Designing an antibody Fv against the prophage CP4-57 regulatory protein

The target is the prophage CP4-57 regulatory protein from Mesorhizobium.

Target sequence (residues named without a prefix): MRTTNTFIRRPDVERLTGLKTSSLYEQMKEGNFPRPIKIGAKAVAWRLADVTEWQERKIAQRDSAAA

Starting Fv (H: marks the heavy chain and L: the light, each numbered sequentially): VH: EVQLVESGGGLVQPGGSLRLSCAASGFTFSNTLINWVRQAPGKGLEWVGEIFILEDRVTTHYAESVKGRFTISRDDSKNSLYLQMNSLKTEDTAVYYCARLSGGIGVDLGDINRESPWGQGTTVTVSS VL: DIVMTQTPLSLSVTPGQPASISCKSSQSLLFPDEPDDLNWVLQKPGQSPQRLIYEASNRDSGVPDRFSGSGSGTDFTLKISRVEAEDVGVYYCMQDDSLPTFGQGTKLEIK

Co-folded model of the target and the binder:
Amino acid sequence: MRTTNTFIRRPDVERLTGLKTSSLYEQMKEGNFPRPIKIGAKAVAWRLADVTEWQERKIAQRDSAAA
Amino acid sequence: EVQLVESGGGLVQPGGSLRLSCAASGFTFSNTLINWVRQAPGKGLEWVGEIFILEDRVTTHYAESVKGRFTISRDDSKNSLYLQMNSLKTEDTAVYYCARLSGGIGVDLGDINRESPWGQGTTVTVSS
Amino acid sequence: DIVMTQTPLSLSVTPGQPASISCKSSQSLLFPDEPDDLNWVLQKPGQSPQRLIYEASNRDSGVPDRFSGSGSGTDFTLKISRVEAEDVGVYYCMQDDSLPTFGQGTKLEIK
């Protein structure tokens, strides 16, 4: 049983998703990728669950594109 | 105290294979990014590859010089990582380190102690 | 791949004098609301590498305050305000903004 939310930094988001940095920022600007949470004055992090949900939505979107 | 210990180095002929181990103590490989870095005799540090472990997800990446020949894997029951090296070349002769290079994956809420352990290294010599 | 270029590659310093090492990256490491992912690593003679500085300017635990890192974007500097005998070794800059890459190393010797 997990008791904590996992947060990951941008390089790890890119490792997990395969997105290049420019695509990551572009998709966030367009509202097509989850935005990070500020965790410090000069630090942001993404909640792993939000990134995972985004990935699942992309898979589902592709699988139903024939409609 | 967090530690990484490499083992499995030795002398091997070109074209041969060798498996290195990296054992952790003081932490587990459950949410971590571990790198293999090598150093040829008299040369600088060269990144070899990484294993990214985040909960149940595992991803690996490799330097172009070793891609297709080297494979990183893990064995959670032994809290260990392996570097399988196949089709070895004389250019692969080096001391091999496993290390946690960055502050890691997974943000430590309230605790910023981001240790960056390096093992002691294990020597691989590829020579006929 | 991001290329890291260090200068000088060798440095000989009288004890008590300052030393400065430059590191330039082929791509900017500066991102909005992020520290630069630039690290300094020291390998003392006969030892494994150890990280000294992370995120361009933060000292690791136990690193003396005579070591300081600075810079942003593509230009980074490691300074040692007063070199001591124990500081000999090879200093590498390393980026981990993407797949890690190291500079060539700067060998520091005592004159």
């Amino acid at each position: 049983m997990r008791t904590t939310n996992t947060f990951i930094r941008r390089p790890d988001v890119e490792r997990l998703t395969g997105l290049k940095t420019s695509s990551l920022y572009e998709q966030m600007k367009e509202g097509n990728f989850p935005r990070p949470i500020k965790i410090g004055a000069k630090a942001v992090a993404w909640r792993l669950a939000d990134v995972t949900e985004w990935q699942e939505r992309k898979i589902a979107q592709r699988d139903s594109a024939a409609a | 105290e967090v530690q990484l210990v490499e083992s499995g180095g030795g002398l091997v002929q070109p074209g041969g294979s060798l498996r290195l181990s990296c054992a952790a103590s003081g932490f587990t490989f459950s949410n971590t990014l571990i790198n293999w870095v090598r150093q040829a005799p008299g040369k600088g540090l060269e990144w070899v590859g990484e294993i990214f472990i985040l909960e149940d997800r595992v991803t690996t990446h490799y330097a172009e010089s070793v891609k297709g020949r080297f494979t990183i894997s893990r064995d959670d029951s032994k809290n260990s990582l392996y570097l399988q090296m196949n089709s070895l070349k004389t250019e692969d002769t080096a001391v091999y380190y496993c290390a946690r290079l960055s502050g890691g994956i997974g943000v430590d809420l309230g605790d910023i102690n981001r240790e960056s352990p390096w093992g002691q290294g294990t020597t691989v010599t590829v020579s006929s | 791949d991001i290329v890291m270029t260090q200068t000088p590659l060798s440095l000989s310093v009288t004890p008590g004098q300052p030393a400065s090492i430059s590191c330039k990256s082929s791509q900017s490491l500066l991102f909005p609301d992020e520290p630069d992912d630039l690290n300094w690593v020291l390998q003392k003679p006969g030892q494994s590498p150890q990280r000294l500085i992370y995120e361009a300017s933060n000292r690791d635990s136990g690193v003396p305050d005579r070591f300081s890192g600075s810079g942003s974007g593509t230009d980074f500097t490691l300074k040692i305000s007063r070199v001591e005998a124990e500081d000999v070794g090879v200093y590498y800059c390393m980026q981990d903004d993407s797949l890690p890459t190291f500079g060539q190393g700067t060998k520091l010797e005592i004159k």

The structures and binding effects described here are plausible, but all are computed rather than measured.

Q: Does the H:G106->I mutant outperform the starting design at binding?

A: Yes, it is predicted to. The glycine, in CDR-H3, forms a backbone hydrogen bond with the target's strand residue F7. Isoleucine keeps that bond and also rests its hydrophobic side chain against F7, which may explain the gain. Elsewhere, H:D108 pairs with the backbone of N5 and L:P35 meets A43, while L:D33 leaves V44. This mutant becomes the baseline, the design on which further edits are made.

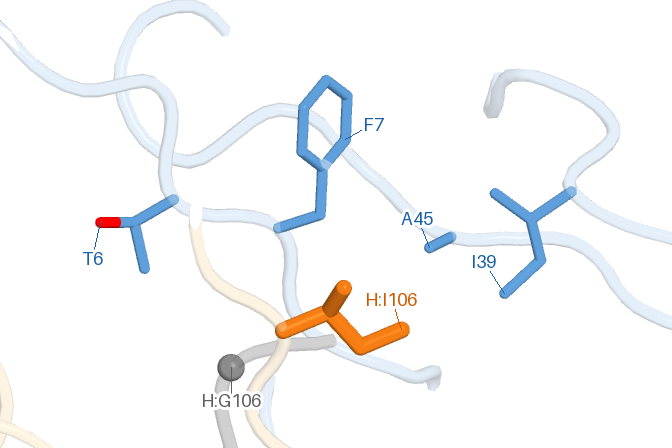
H:G106->I near T6, F7, I39 and A45, with the old residue in gray, the new one in orange and the target's residues in blue. Dashes in these pictures mark polar contacts in a single prediction; a bond that most other predictions lack is treated as absent in the text.

Q: Does L:E34->Y make this Fv a better binder?

A: No, the prediction is a worse one. This CDR-L1 glutamate lies against R10, forms a salt bridge with it and hydrogen bonds to Y25. The tyrosine mutant cannot be placed reliably, so its contacts are unknown. Losing the negative charge beside R10 is a likely cost, and the glutamate stays.

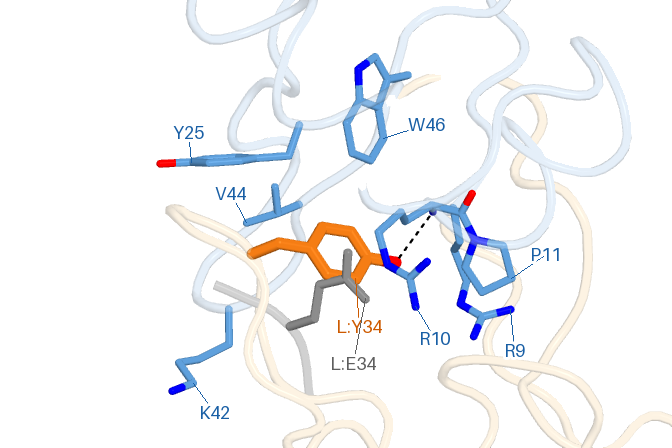
L:E34->Y among target residues including R10, Y25, K42 and W46.

Q: Might the H:G103->D mutant be expected to bind more poorly?

A: No, it is expected to bind better. Neither glycine nor aspartate makes a lasting target contact from this CDR-H3 position. Elsewhere, L:D33 gains a backbone hydrogen bond with A43, while packing is lost between H:F52 and L16, H:I106 and F7, and L:P35 and A43. Replacing a flexible glycine might steady the loop, but the contacts offer no clear explanation. The edit joins the baseline.

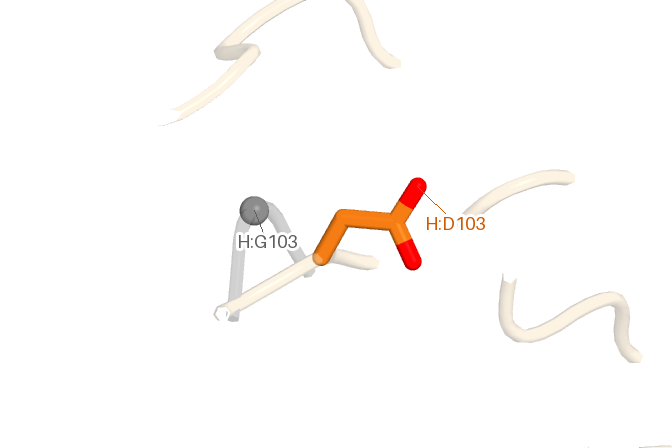
H:G103->D, with no target residue near enough to draw.

Q: Does H:L33->D weaken binding?

A: Yes, predicted binding falls sharply. The CDR-H1 leucine sits against R15 on a target helix. Aspartate forms a salt bridge with that arginine, but it also brings a negative charge close to D12. Repulsion and the loss of nonpolar packing probably outweigh both the bridge and a restored contact between H:F52 and L16. The baseline keeps leucine.

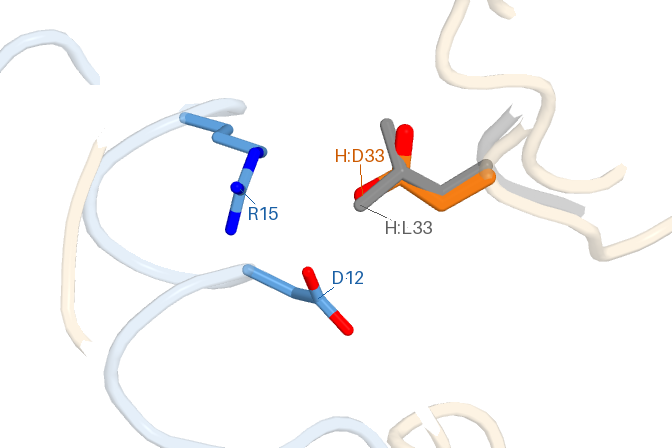
H:L33->D beside the target's D12 and R15.

Q: Does the H:E50->R mutant outperform the baseline?

A: No, it is predicted to underperform by a wide margin. The CDR-H2 glutamate packs against R15 and pairs with its charge, whereas arginine sets two positive charges side by side, the likely source of the damage. H:L33 also loses R15, and the hydrogen bonds from H:R57 to T52 and H:D108 to N5 disappear. Added packing by H:I106 and L:P35 does not compensate, and the edit is dropped.

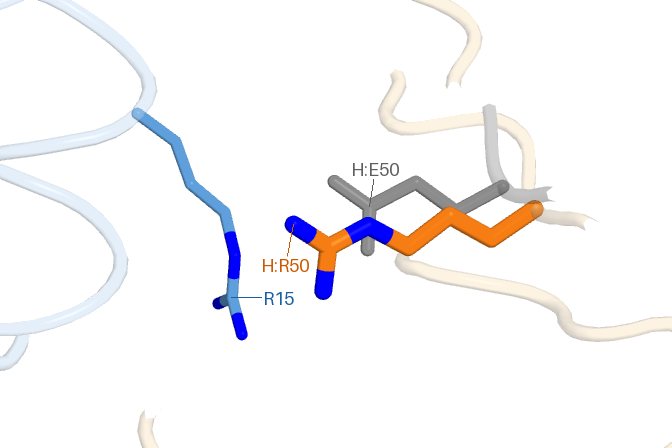
H:E50->R beside the target's R15.

Q: Does L:D96->V make for a better binder?

A: No, predicted binding is about the same. Aspartate and valine both only graze P11 from this CDR-L3 position, which may be why swapping a charged side chain for a nonpolar one matters so little. The baseline is unchanged.

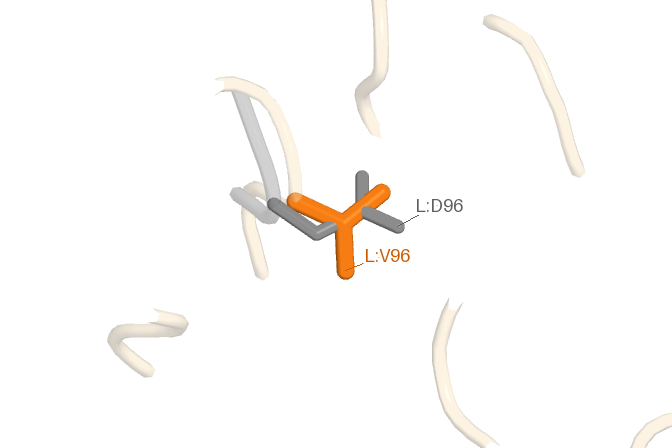
L:D96->V, with no target residue within drawing range.

Q: Might the H:E55->P mutant bind the target more poorly?

A: Yes, poorer binding is expected. Proline keeps this CDR-H2 position's contact with L48 and adds T6, and new hydrogen bonds appear at H:N31, H:D56 and L:S98. However, neighboring H:L54 comes away from I8. The rigid proline may reshape the loop at the expense of a hydrophobic contact worth more than those additions. Glutamate is retained.

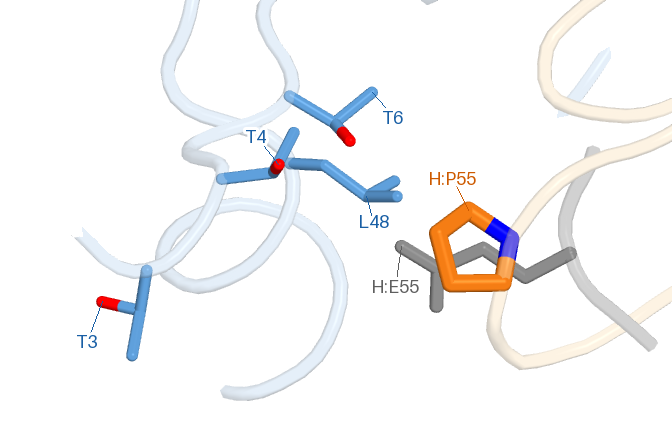
H:E55->P with the target's T3, T4, T6 and L48.

Q: Does L:S98->N weaken binding?

A: Yes, according to the prediction. Serine and asparagine both just brush R15 from CDR-L3, so the local contacts do not explain the result. Farther away, H:D108 loses its hydrogen bonds to the N5 backbone, while H:I106 gains packing with F7 and R9. The serine stays.

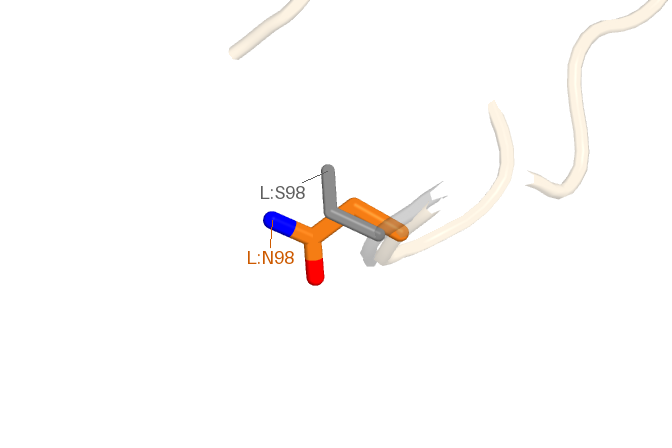
L:S98->N, with no target residue close enough to appear.

Q: Does the H:V107->T mutant bind better than the baseline?

A: No, it is predicted to bind far worse. In the baseline, this CDR-H3 valine rests against T4. Threonine has a similar shape but trades a methyl group for a hydroxyl, and it holds no stable target contact. The Fv shifts on the target, H:D108 loses its bonds to N5, and H:E50 no longer packs against R15. The position seems to need a nonpolar side chain, and valine remains.

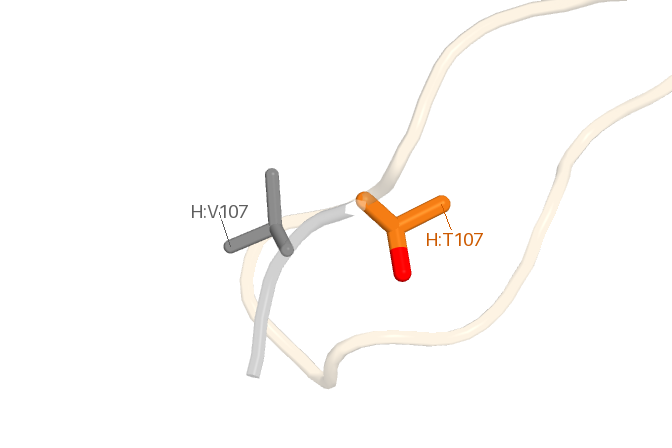
H:V107->T, with the old binder laid onto the new pose and no target residue near enough to draw.

Q: Does H:R57->I improve the binder?

A: No, modelled binding gets worse. The CDR-H2 arginine does two jobs, lying against L16 and hydrogen bonding to T52 and Q55. Isoleucine manages only the first, which probably accounts for part of the loss. H:L54 also leaves L16 and H:D108 releases N5, although H:I106 and L:P35 gain packing. The edit is set aside.

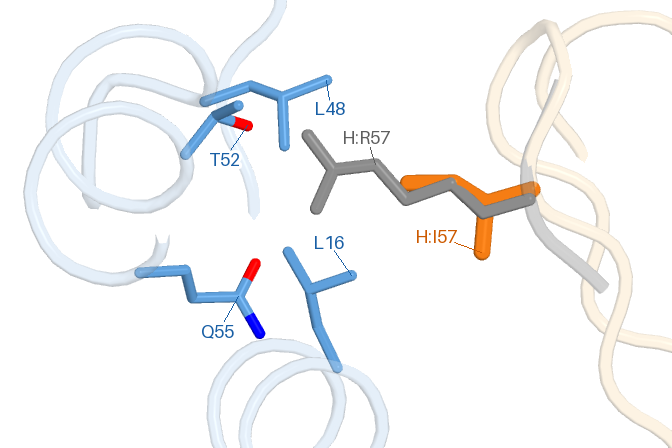
H:R57->I with the target's L16, L48, T52 and Q55.

Q: Should we expect poorer binding from the H:I106->Q mutant?

A: Yes, poorer binding is predicted. In this comparison both residues show only the backbone hydrogen bond to F7, so the contacts leave the difference unexplained. Isoleucine does pack against F7 in several related models, and polar glutamine may be less suited to that role. The baseline keeps isoleucine.

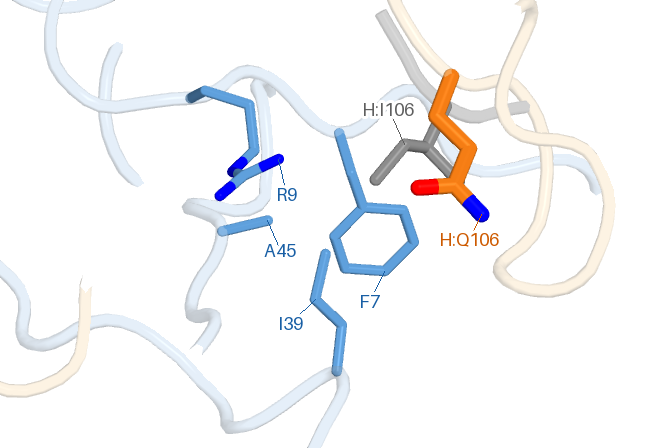
H:I106->Q near the target's F7, R9, I39 and A45.

Q: Does L:E34->Q weaken binding?

A: Yes, it is computed to. Glutamine is about the size of glutamate and still lies against R10, but the salt bridge becomes an ordinary hydrogen bond and the bond to Y25 is lost. Together with the tyrosine mutant, this suggests that the charge itself matters here. Glutamate stays again.

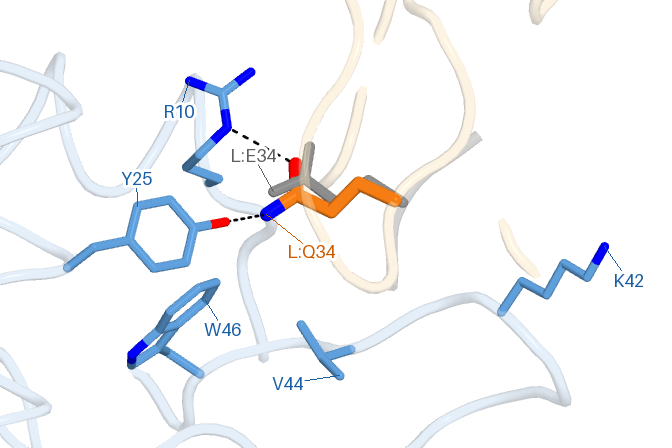
L:E34->Q with the target's R10, Y25, K42, V44 and W46.

Q: Does the H:V107->I mutant outperform the baseline?

A: No, the two are predicted to perform alike. Isoleucine keeps the contact with T4 and also reaches T6, without evident benefit. Set beside the threonine result, this suggests that nonpolar character counts for more here than exact size. The edit is not carried forward.

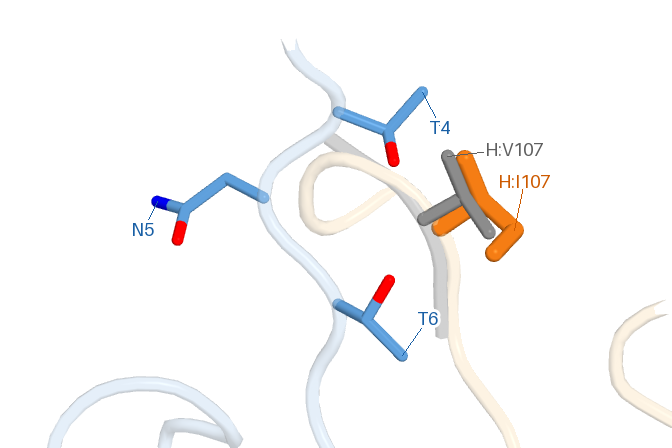
H:V107->I beside the target's T4, N5 and T6.

Q: Does L:D37->Y make this Fv a better binder?

A: Yes, the prediction is that it does. This CDR-L1 aspartate forms a salt bridge with R10 in the starting design, but in the baseline it only skims R10 and P11. Tyrosine packs against R9 and P11, and H:I106 regains its side-chain contact with F7. A broad aromatic ring suits both a proline ring and the long side chain of arginine, so it probably fills this space better. The edit enters the baseline.

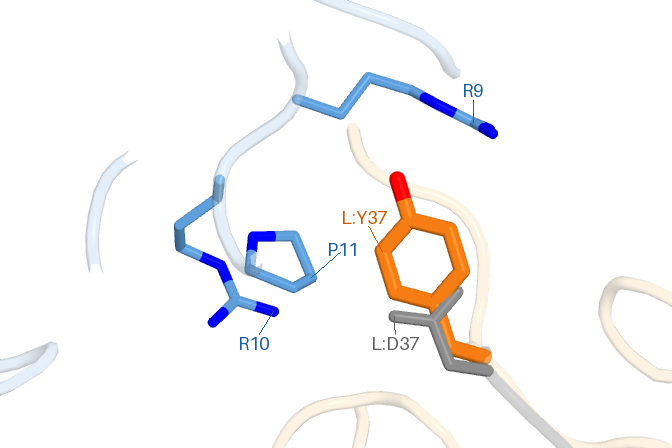
L:D37->Y next to the target's R9, R10 and P11.

Q: Might the L:F31->H mutant be expected to bind more poorly?

A: No, similar binding is expected. The CDR-L1 phenylalanine touches R10, T21 and Y25, while the smaller, more polar histidine keeps only R10. A flat ring against that arginine may be most of what the position needs. With nothing gained, phenylalanine stays.

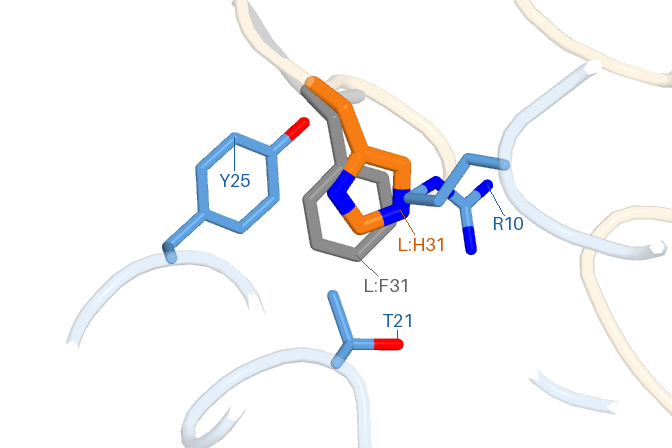
L:F31->H with the target's R10, T21 and Y25.

Q: Does H:I106->R weaken binding?

A: No, predicted binding looks unaffected. Arginine preserves the backbone bond to F7 and packs against I39 in place of F7 and R9, while H:E55 gains a hydrogen bond to T6. Its long aliphatic stem may supply packing that glycine and glutamine do not, though those were compared on earlier baselines. Isoleucine is retained.

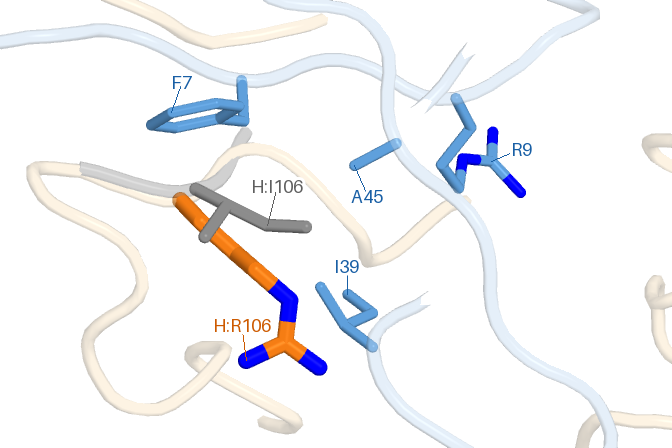
H:I106->R among the target's F7, R9, I39 and A45.

Q: Does the H:L109->I mutant outperform the baseline at binding?

A: No, they come out alike in the prediction. Both side chains reach F7 from CDR-H3, with leucine also touching I37 and isoleucine touching I39 instead. This hydrophobic patch appears to accept either shape, and the baseline keeps leucine.

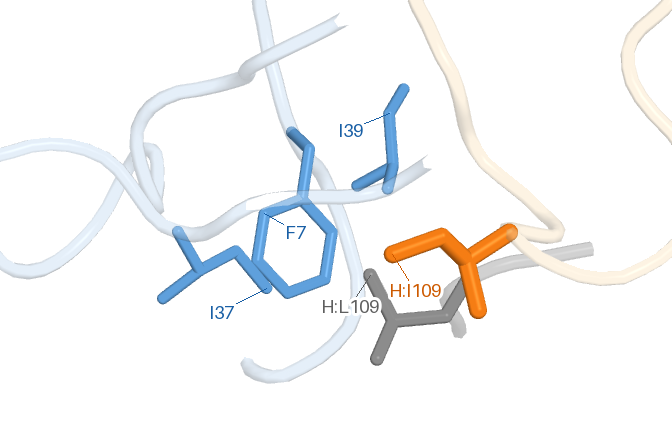
H:L109->I beside the target's F7, I37 and I39.

The best design overall carries H:G103->D/H:G106->I/L:D37->Y. It is predicted to bind far better than the starting Fv, and its interface is modelled with confidence.

Final sequence: VH: EVQLVESGGGLVQPGGSLRLSCAASGFTFSNTLINWVRQAPGKGLEWVGEIFILEDRVTTHYAESVKGRFTISRDDSKNSLYLQMNSLKTEDTAVYYCARLSDGIIVDLGDINRESPWGQGTTVTVSS VL: DIVMTQTPLSLSVTPGQPASISCKSSQSLLFPDEPDYLNWVLQKPGQSPQRLIYEASNRDSGVPDRFSGSGSGTDFTLKISRVEAEDVGVYYCMQDDSLPTFGQGTKLEIK

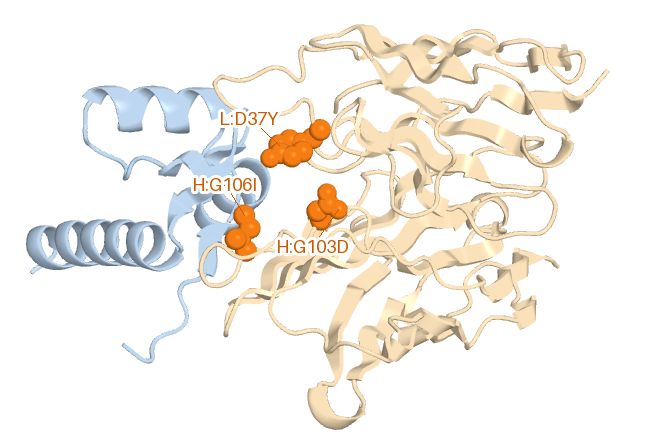
The whole final complex, with the target in pale blue, the binder in pale orange and the side chains that differ from the start as orange spheres.

Against this target, the predictions favor well-placed acidic residues at two arginines, with packing around each. R15 takes a salt bridge from H:E50, flanked by nonpolar H:L33 and H:F52. R10 pairs with L:E34 and L:D97 and lies against a ring at L:31, either phenylalanine or histidine. Nearby, tyrosine is preferred to aspartate at L:37, where it covers R9 and P11.

Along the target's strands, the models favor a backbone hydrogen bond from H:106 to F7, supported by a side chain able to pack, such as isoleucine or arginine. They also favor valine or isoleucine at H:107 and accept leucine or isoleucine at H:109. Aspartate is preferred to glycine at H:103, despite having no steady target contact. In CDR-H2, H:L54 covers the hydrophobic I8, L16 and L48, while H:R57 combines packing with a hydrogen bond to Q55.

The largest predicted penalties come from a positive charge at H:50 facing R15, a negative charge at H:33 beside D12, and polar threonine at H:107. The predictions also advise against removing the charge at L:34 or the hydrogen-bonding tip at H:57, and against proline at H:55, glutamine at H:106 and asparagine at L:98.